The target is methylmalonyl-CoA epimerase from a candidate division TA06 bacterium.

Target sequence: MIREMDHIGIAVENIEKAIETYTRLFGVTVDHREELSERSLEVAFLKVGDVMLELICPTSEESIVHKFLENKGEGLHHLCFKTDNVEETVQELKNQSFRLAQMPAKGAHGRIVAFLHPRDCHGVLIELAQEA

Starting minibinder sequence: SDDDDDDAGSPAFRRRYRSIVRRMDRLVERLERDGLMDEEARDDIDFLYRLAGIPPRDLSDDVLDEIEDVLDDIAERAERAR

The predicted pose of the binder on its target:
């Protein structure tokens, strides 16, 4: 079942400025960064205790994250929670009438991920992740 | 290569993603032009931007299917209102 938070996704306009802010705030360093040029995105990961902060930044105006920032501004994008078995968890949630924006599917690094529909979560995008 | 690109998506996925984004833009422009951007439409558009902004490493065709379903619903409502 769902017990632990895995990561917090934060949309930011300037990744260097956001890194500076959060590394200073939490006394941590950047764990790693990725550039996803096909999607016009850059991401940076900061480990704070057992939770990862995922900073998400557009690298061009063509990025959908750029459109998100124009509409909503900087801030929380999604929350990800760990589960031991994402298929079982999703089935139980569907029985409680939670809609899925994405059924369990393979994500990066061998994880299996699902997304709840934000309309059933008071506008919050919830990701569920099962580690490989 | 495209067979291994869980971070970038396949060329087919990327083409579909770009097509969906353009369709969203055209629909927003149509709703604004026709005076049909009511609160329900705005809520749906806000929802679409959030889903489409999921980092690519975690995207699958399921989320694109959901986006298209919502776009279809919005377009259908707009057509009935004309």
């Amino acid at each position: 079942m769902i017990r632990e938070m895995d990561h917090i996704g934060i949309a930011v306009e300037n990744i260097e400025k956001a890194i500076e802010t959060y590394t200073r705030l939490f006394g941590v360093t950047v764990d790693h960064r990725e550039e996803l040029s096909e999607r016009s995105l850059e991401v940076a990961f900061l480990k704070v205790g057992d939770v990862m902060l995922e900073l998400i930044c557009p690298t061009s105006e063509e990025s959908i994250v750029h459109k998100f920032l124009e509409n909503k501004g900087e801030g929380l994008h999604h929350l990800c929670f760990k589960t031991d078995n994402v298929e079982e968890t999703v089935q139980e949630l569907k029985n409680q009438s939670f809609r899925l924006a994405q059924m369990p599917a393979k994500g990066a690094h061998g994880r299996i991920v699902a997304f709840l529909h934000p309309r059933d979560c008071h506008g919050v995008l919830i990701e569920l992740a099962q580690e490989a | 290569s495209d067979d291994d690109d869980d971070d970038a998506g396949s060329p087919a996925f990327r083409r579909r993603y770009r097509s969906i984004v353009r369709r969203m833009d055209r629909l927003v422009e149509r709703l604004e032009r026709d005076g049909l951007m009511d609160e329900e439409a705005r809520d749906d558009i806000d929802f679409l931007y959030r889903l489409a902004g999921i980092p690519p490493r975690d995207l699958s065709d399921d989320v694109l299917d959901e986006i298209e379903d919502v776009l279809d619903d919005i377009a259908e409502r707009a057509e009935r209102a004309r």

Every structure, and every verdict on whether a change strengthens, weakens or preserves binding, is computed rather than measured.

## Mutant 1: positions 24, 25, 53 and 58

The binder receives Met24→His + Asp25→Trp + Gly53→Asp + Asp58→Trp. Its Met24 and Gly53 only graze target Ile64, while Asp25 forms a salt bridge with target Lys67. Asp58, in the loop after helix 3, rests on target Val113 and Phe115.

The mutant ranks worse, and the starting design remains the running best. No reliable pose emerges, so the cause is uncertain. Losing the salt bridge and placing a charge at position 53, beside hydrophobic target residues, are both plausible costs.

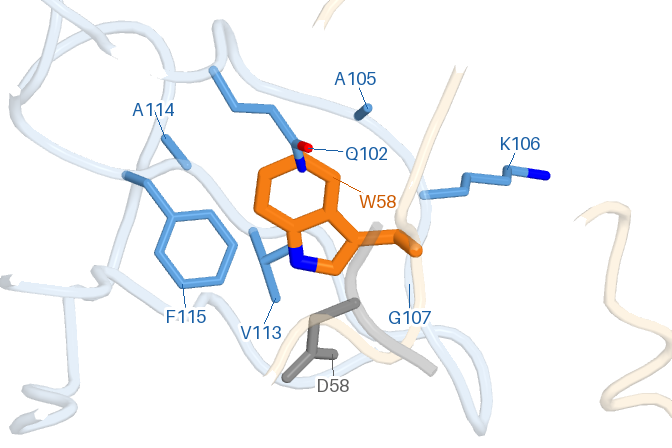
Asp58→Trp laid onto the earlier pose, with the old side chain gray, the new one orange, and target residues including Gln102, Val113 and Phe115 blue. Each close-up shows one of several predicted models, with close polar atoms joined by dashes; the discussion ignores those that don't recur across predictions.

## Mutant 2: position 19

Ser19→Arg changes a helix 2 residue that has no lasting contact with the target.

The substitution is predicted to be beneficial and is carried forward. Arg19 makes no steady contact either, although binder Ile54 now meets target His78 and binder Glu66 meets target Ala101. The effect may be indirect, since nothing at position 19 explains it.

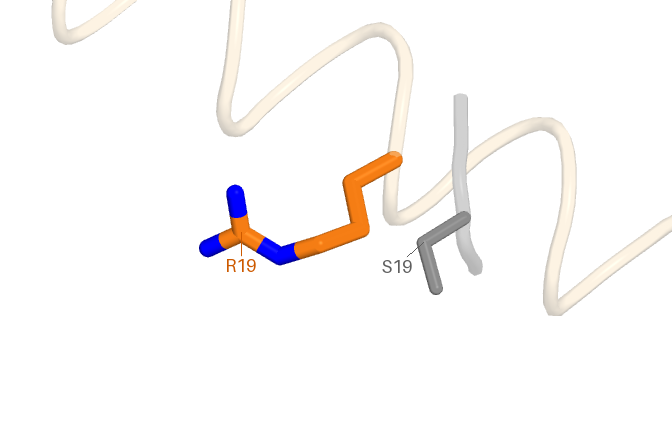
Ser19→Arg, with no target residue near enough to be drawn.

## Mutant 3: position 54

Ile54→Leu exchanges isomers in the binder's loop, where isoleucine lies against target His78, Phe115 and Leu125.

This mutant ranks better and becomes the running best. Leu54 keeps target His78 and Phe115, and its backbone hydrogen-bonds to target Arg39. Elsewhere, the salt bridge from binder Arg14 to target Glu38 is lost. Moving the branch point away from the backbone may let the loop settle more comfortably while staying hydrophobic.

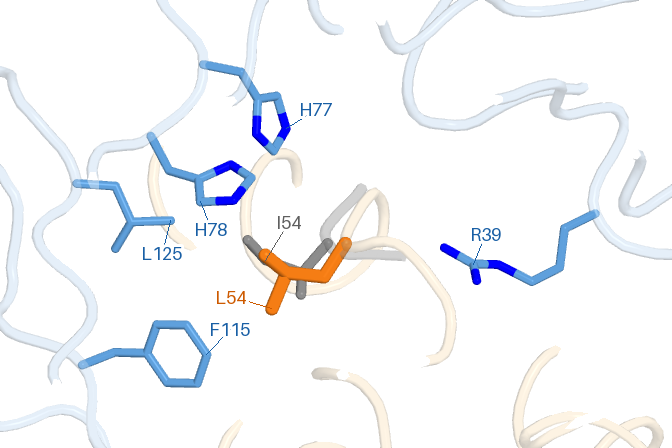
Ile54→Leu among target Arg39, His77, His78, Phe115 and Leu125.

## Mutant 4: position 47

Phe47→Glu replaces a helix 3 ring that sits against target Ala101, His117, Pro118 and Leu125.

The mutant is predicted to bind far more weakly and is dropped. It cannot be placed on the target with confidence. The likely reason is that a carboxylate gives up the ring's nonpolar packing and is costly to strip of water on this largely hydrophobic patch.

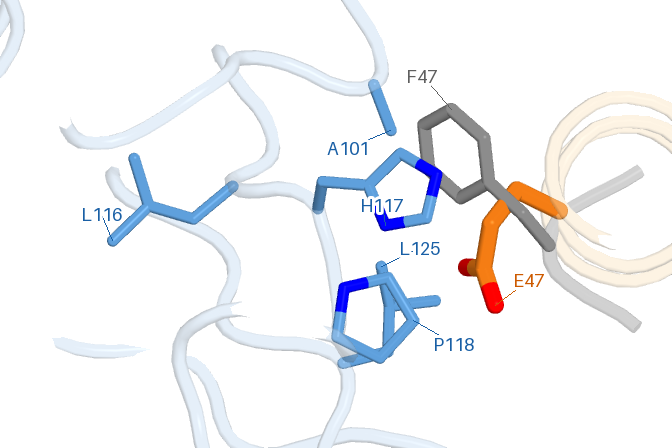
Phe47→Glu beside target Ala101, His117, Pro118 and Leu125.

## Mutant 5: position 58

Asp58→Asn removes a charge from the loop with little change in shape. In the running best, the aspartate forms a salt bridge with target Arg111 while lying against the like-charged target Glu127.

The substitution is predicted to be strongly deleterious and is not kept. No dependable pose is found. An amide should ease repulsion from target Glu127, so the result suggests that the carboxylate's favorable interactions outweigh that repulsion.

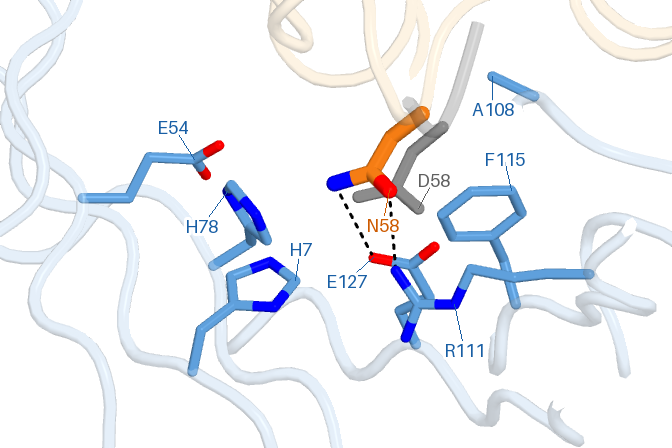
Asp58→Asn with target His7, Glu54, His78, Arg111 and Glu127.

## Mutant 6: positions 44, 50, 55 and 66

This mutant carries Asp44→Asn + Arg50→Met + Pro55→Ser + Glu66→Asn. In helix 3, Asp44 hydrogen-bonds to target His117, while Arg50 lies along target Phe68 and Leu125 and bonds to the backbone of target His77 and Gly123. Loop residue Pro55 touches target Val43 and Ile56, and Glu66 in helix 4 touches target Ala101 and Gln102.

The combination is predicted to be neutral, leaving the running best unchanged. Met50 loses the side-chain hydrogen bonds but preserves the packing and extends it to target Lys72 and Pro118. Asn44 and Asn66 keep their predecessors' partners, and Ser55 hydrogen-bonds to target Glu54. Gains may be offsetting losses, with methionine standing in for arginine's long aliphatic stem.

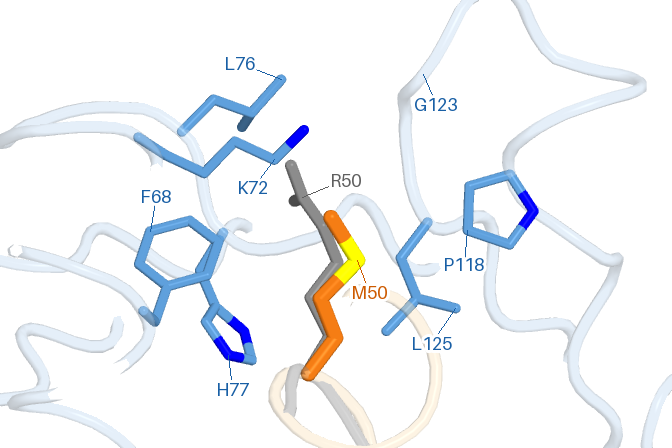
Arg50→Met near target Phe68, Lys72, His77, Pro118 and Leu125.

## Mutant 7: positions 7, 54 and 59

The substitutions are Asp7→Ser + Leu54→Ala + Leu59→Ala. Asp7 in helix 1 has no stable target contact, Leu54 rests on target His78 and Phe115, and loop residue Leu59 brushes target Arg39.

The mutant ranks worse and is set aside. The pose shifts, Ala54 reaches target Phe115 but no longer His78, and neither Ser7 nor Ala59 holds a contact. Reduced packing at position 54 is a reasonable explanation, though it is not isolated here.

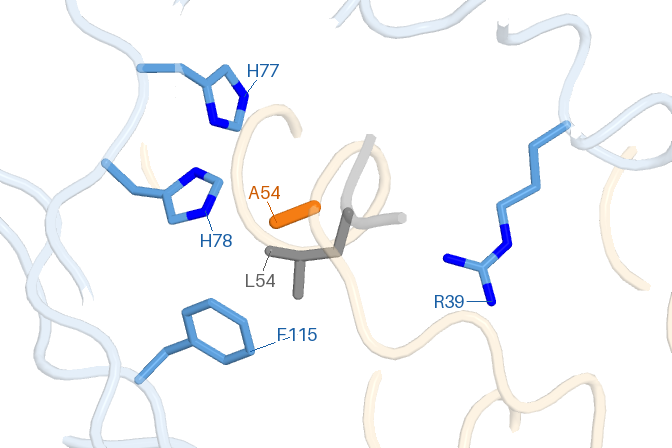
Leu54→Ala with target Arg39, His77, His78 and Phe115.

## Mutant 8: positions 6, 50 and 54

Asp6→Asn + Arg50→Val + Leu54→Phe alters a helix 1 residue with no steady partner, the arginine on target Phe68 and Leu125, and the leucine on target His78 and Phe115.

Predicted binding is much weaker, so the running best stands. In a displaced pose, Val50 has no lasting contact, Phe54 lies on target Phe115 and Leu125, and Asn6 skims target Lys106. Valine is probably too short to span the distance that arginine or methionine covers, and the larger ring at 54 may contribute to the displacement.

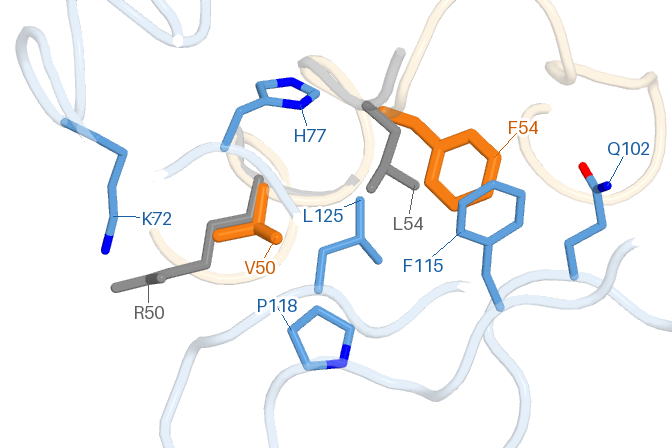
Arg50→Val + Leu54→Phe, with the old binder laid onto the new pose, near target Lys72, His77, Phe115 and Leu125.

## Mutant 9: positions 54, 58, 62 and 66

Here the binder takes Leu54→Ile + Asp58→Glu + Asp62→Ala + Glu66→Val. Leu54 contacts target His78 and Phe115, and Asp58 pairs with target Arg111. In helix 4, Asp62 touches target Ala105, and Glu66 touches target Ala101 and Gln102.

The mutant ranks far worse and is discarded. Yet Ile54 keeps leucine's contacts and Glu58 keeps the salt bridge, while Ala62 only grazes target Pro104 and Val66 retains target Ala101. These modest differences do not explain so large a drop. The return to isoleucine and the longer acid at 58 may both fit less well.

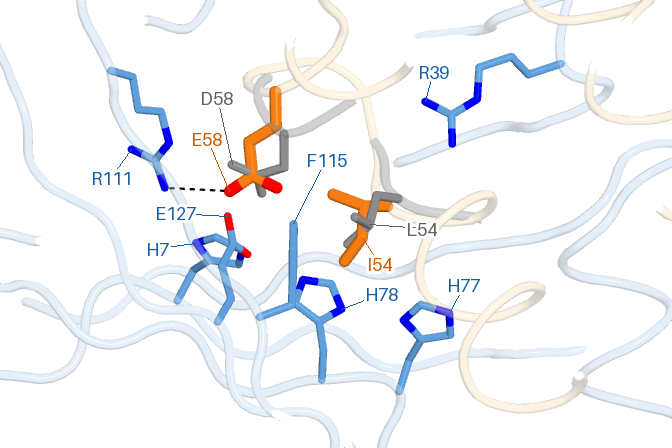
Asp58→Glu + Leu54→Ile among target Arg39, His78, Arg111, Phe115 and Glu127.

## Mutant 10: positions 56, 57, 59 and 66

Pro56→Asn + Arg57→Ser + Leu59→Met + Glu66→Ala falls mostly in the loop. Pro56 rests on target Leu36. Arg57 forms a salt bridge with target Glu54 and a backbone hydrogen bond with target Ala108, and lies near target Arg111. Leu59 brushes target Arg39, and Glu66 meets target Ala101 and Gln102.

Predicted to bind more tightly, this mutant becomes the running best. Asn56 keeps target Leu36 and hydrogen-bonds to target Arg39, against which Met59 now packs. Ser57 makes only glancing contacts, and Ala66 retains target Ala101. Closer engagement of target Arg39 and less repulsion from target Arg111 may together outweigh the lost salt bridge.

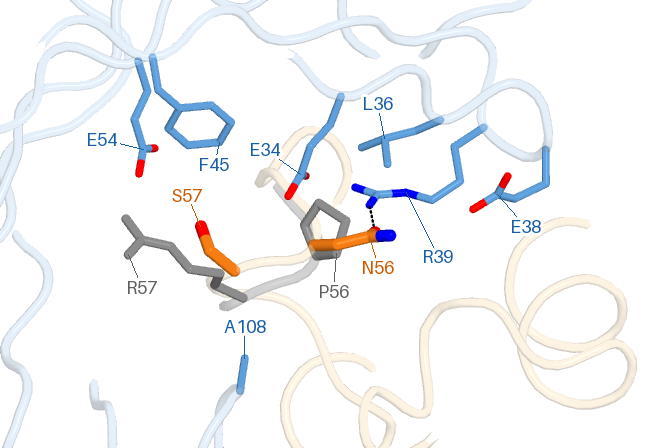
Arg57→Ser + Pro56→Asn beside target Leu36, Arg39, Phe45, Glu54 and Ala108.

## Mutant 11: positions 40, 50, 54 and 56

The mutant combines Glu40→Thr + Arg50→Tyr + Leu54→Arg + Asn56→Glu. Glu40 in helix 3 contacts target Arg119, and Arg50 bonds to the backbone of target Leu76 and His77. Leu54 sits on target His78 and Phe115, and Asn56 bonds to target Arg39.

The set is predicted to be strongly deleterious and is not adopted. The binder shifts, with Tyr50 lying on target His77, His78, Phe115 and Leu125, and Arg54 losing target His78. Glu56 ends up near target Glu54 and Glu127. Repulsion among these acids, the lost hydrogen bonds at 50 and a charge at the hydrophobic position 54 could each contribute.

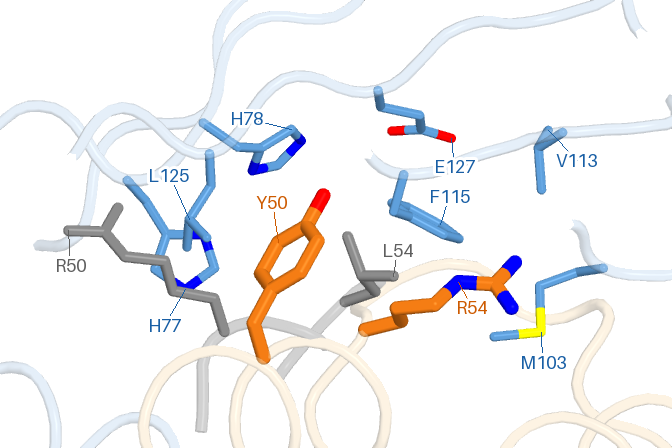
Arg50→Tyr + Leu54→Arg with target His77, His78, Phe115, Leu125 and Glu127.

## Mutant 12: positions 14, 17, 57 and 62

The substitutions are Arg14→Ile + Tyr17→Ala + Ser57→Leu + Asp62→Gly. In helix 2, Arg14 and Tyr17 lean on target Glu38 and Arg39, respectively. Ser57 lightly touches target Phe45, Glu54 and Ala108, and Asp62 contacts target Ala105 and the backbone of target Lys106.

This mutant ranks far below the running best, which is retained. With no trustworthy pose, any explanation is tentative. Removing the tyrosine ring may cost packing on target Arg39, and glycine may loosen helix 4.

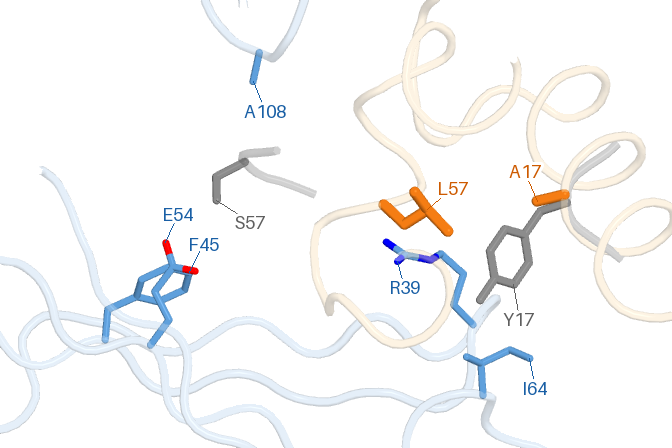
Ser57→Leu + Tyr17→Ala laid onto the earlier pose, near target Arg39, Phe45, Glu54, Ile64 and Ala108.

## Mutant 13: positions 47, 50, 53 and 60

Phe47→Trp + Arg50→Asn + Gly53→Arg + Ser60→Leu spans helix 3 and the loop. Phe47 covers target Leu116, His117, Pro118 and Leu125, and Arg50 lies along target Phe68, His77 and Leu125. Gly53 grazes target residues including Leu41, Ile64 and Val65, and Ser60 bonds to the backbone of target Lys106.

Much weaker binding is predicted, and none of the substitutions is kept. The binder's placement is too uncertain to assign contacts. Asparagine may lack the reach needed at 50, while the bulkier residues at 47 and 53 may crowd the interface.

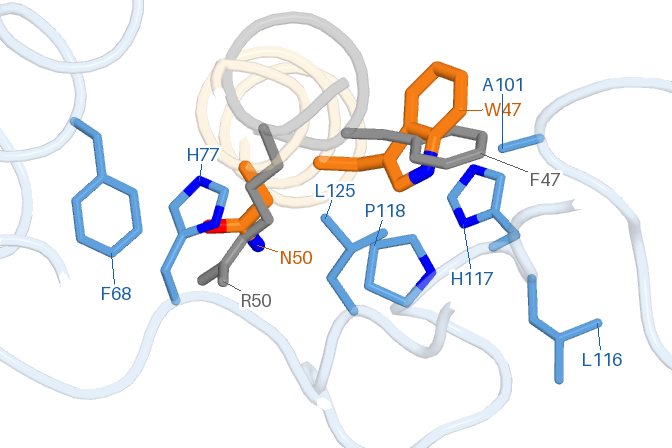
Arg50→Asn + Phe47→Trp with target Phe68, His77, His117, Pro118 and Leu125.

## Mutant 14: position 59

Met59→Glu puts an acid where the loop methionine packs against target Arg39.

The mutant ranks about the same, and methionine stays. Glu59 forms a salt bridge with target Arg39, but the backbone of binder Ala52 loses its hydrogen bond to that residue, and binder Arg50 loses some of its bonding to target Leu76 and His77. The new ion pair appears to be traded against existing interactions.

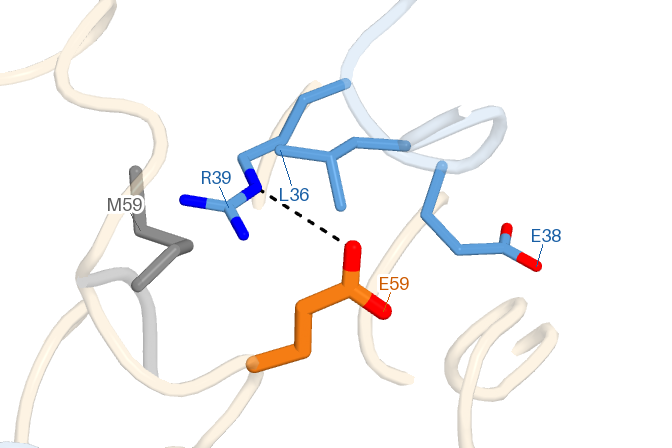
Met59→Glu, with the old binder laid onto the new pose, beside target Leu36, Glu38 and Arg39.

## Mutant 15: positions 43, 47 and 62

This mutant carries Asp43→Glu + Phe47→Leu + Asp62→Ala. Asp43 in helix 3 forms a salt bridge with target Arg119, Phe47 covers the patch around target Pro118, and Asp62 contacts target Ala105 and Lys106.

The combination is predicted to be beneficial and becomes the running best. Glu43 preserves the salt bridge, and Leu47 lies on target Ala101, His117 and Pro118. Ala62 meets target Gln102, which also gains a hydrogen bond to the backbone of binder Val63. Leucine evidently suits the nonpolar patch, and helix 4 may sit better, but no single substitution can be credited.

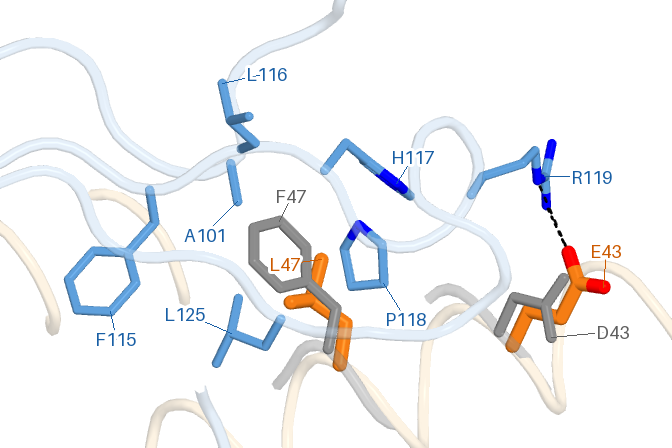
Phe47→Leu + Asp43→Glu near target Ala101, His117, Pro118 and Arg119.

## Mutant 16: position 63

Val63→Arg changes the helix 4 residue whose backbone hydrogen-bonds to target Gln102.

The mutant is predicted to bind more weakly and is not carried forward. Arg63 bonds to target Gln102 and reaches target Phe115. However, the side chain of binder Arg50 trades its bonds to the backbone of target Leu76 and His77 for target Gly123, and binder Leu51 leaves target Leu125. The added bulk may gain local contact at the expense of helix 3.

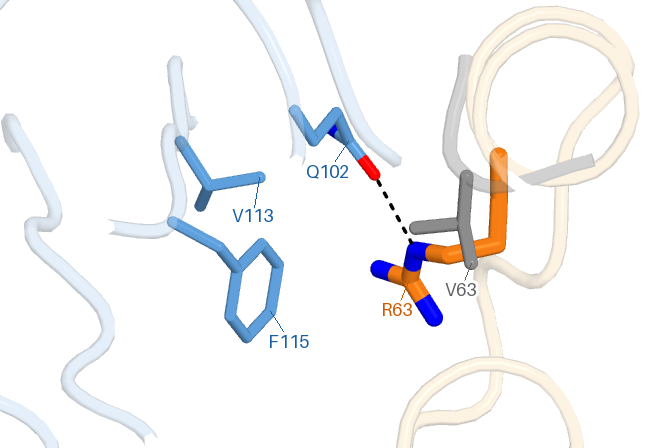
Val63→Arg beside target Gln102, Val113 and Phe115.

## The final design

Mutant 15 is the best overall, ranking far better than the start, with a confidently predicted interface. It carries Ser19→Arg + Asp43→Glu + Phe47→Leu + Ile54→Leu + Pro56→Asn + Arg57→Ser + Leu59→Met + Asp62→Ala + Glu66→Ala.

Final sequence: SDDDDDDAGSPAFRRRYRRIVRRMDRLVERLERDGLMDEEAREDIDLLYRLAGLPNSDMSDAVLDAIEDVLDDIAERAERAR

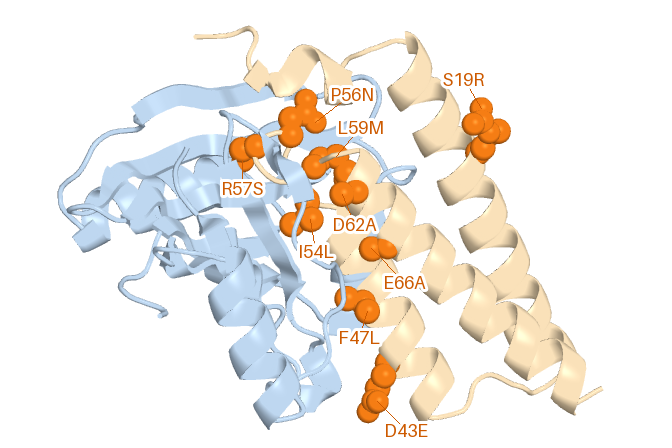
The final complex, with the target pale blue, the binder pale orange, and side chains that differ from the start as orange spheres.

## What the target wants from a binder

The predictions favor an interface carried by helix 3 and the following loop. Binder position 47 suits leucine or phenylalanine against target His117 and Pro118. Position 50 suits a long, flexible side chain on target Phe68 and Leu125: arginine also bonds to the target backbone, while methionine is tolerated in combination. At 54, leucine is preferred to isoleucine against target His78 and Phe115.

Among polar residues, aspartate is favored at 58, where it ends up hydrogen-bonded to target His7 and His78 despite nearby acids. The best design also surrounds target Arg39 with binder Tyr17, Asn56, Met59 and backbone hydrogen bonds, and pairs acids at 25 and 43 with target Lys67 and Arg119.

The clearest changes to avoid, each tested alone, are glutamate at 47, asparagine at 58 and arginine at 63. With less certainty, because they occur only in combinations, the predictions disfavor short or aromatic residues at 50, charged replacements for Gly53, and alanine, phenylalanine or arginine at 54. An added contact is not expected to help if it displaces interactions already in place.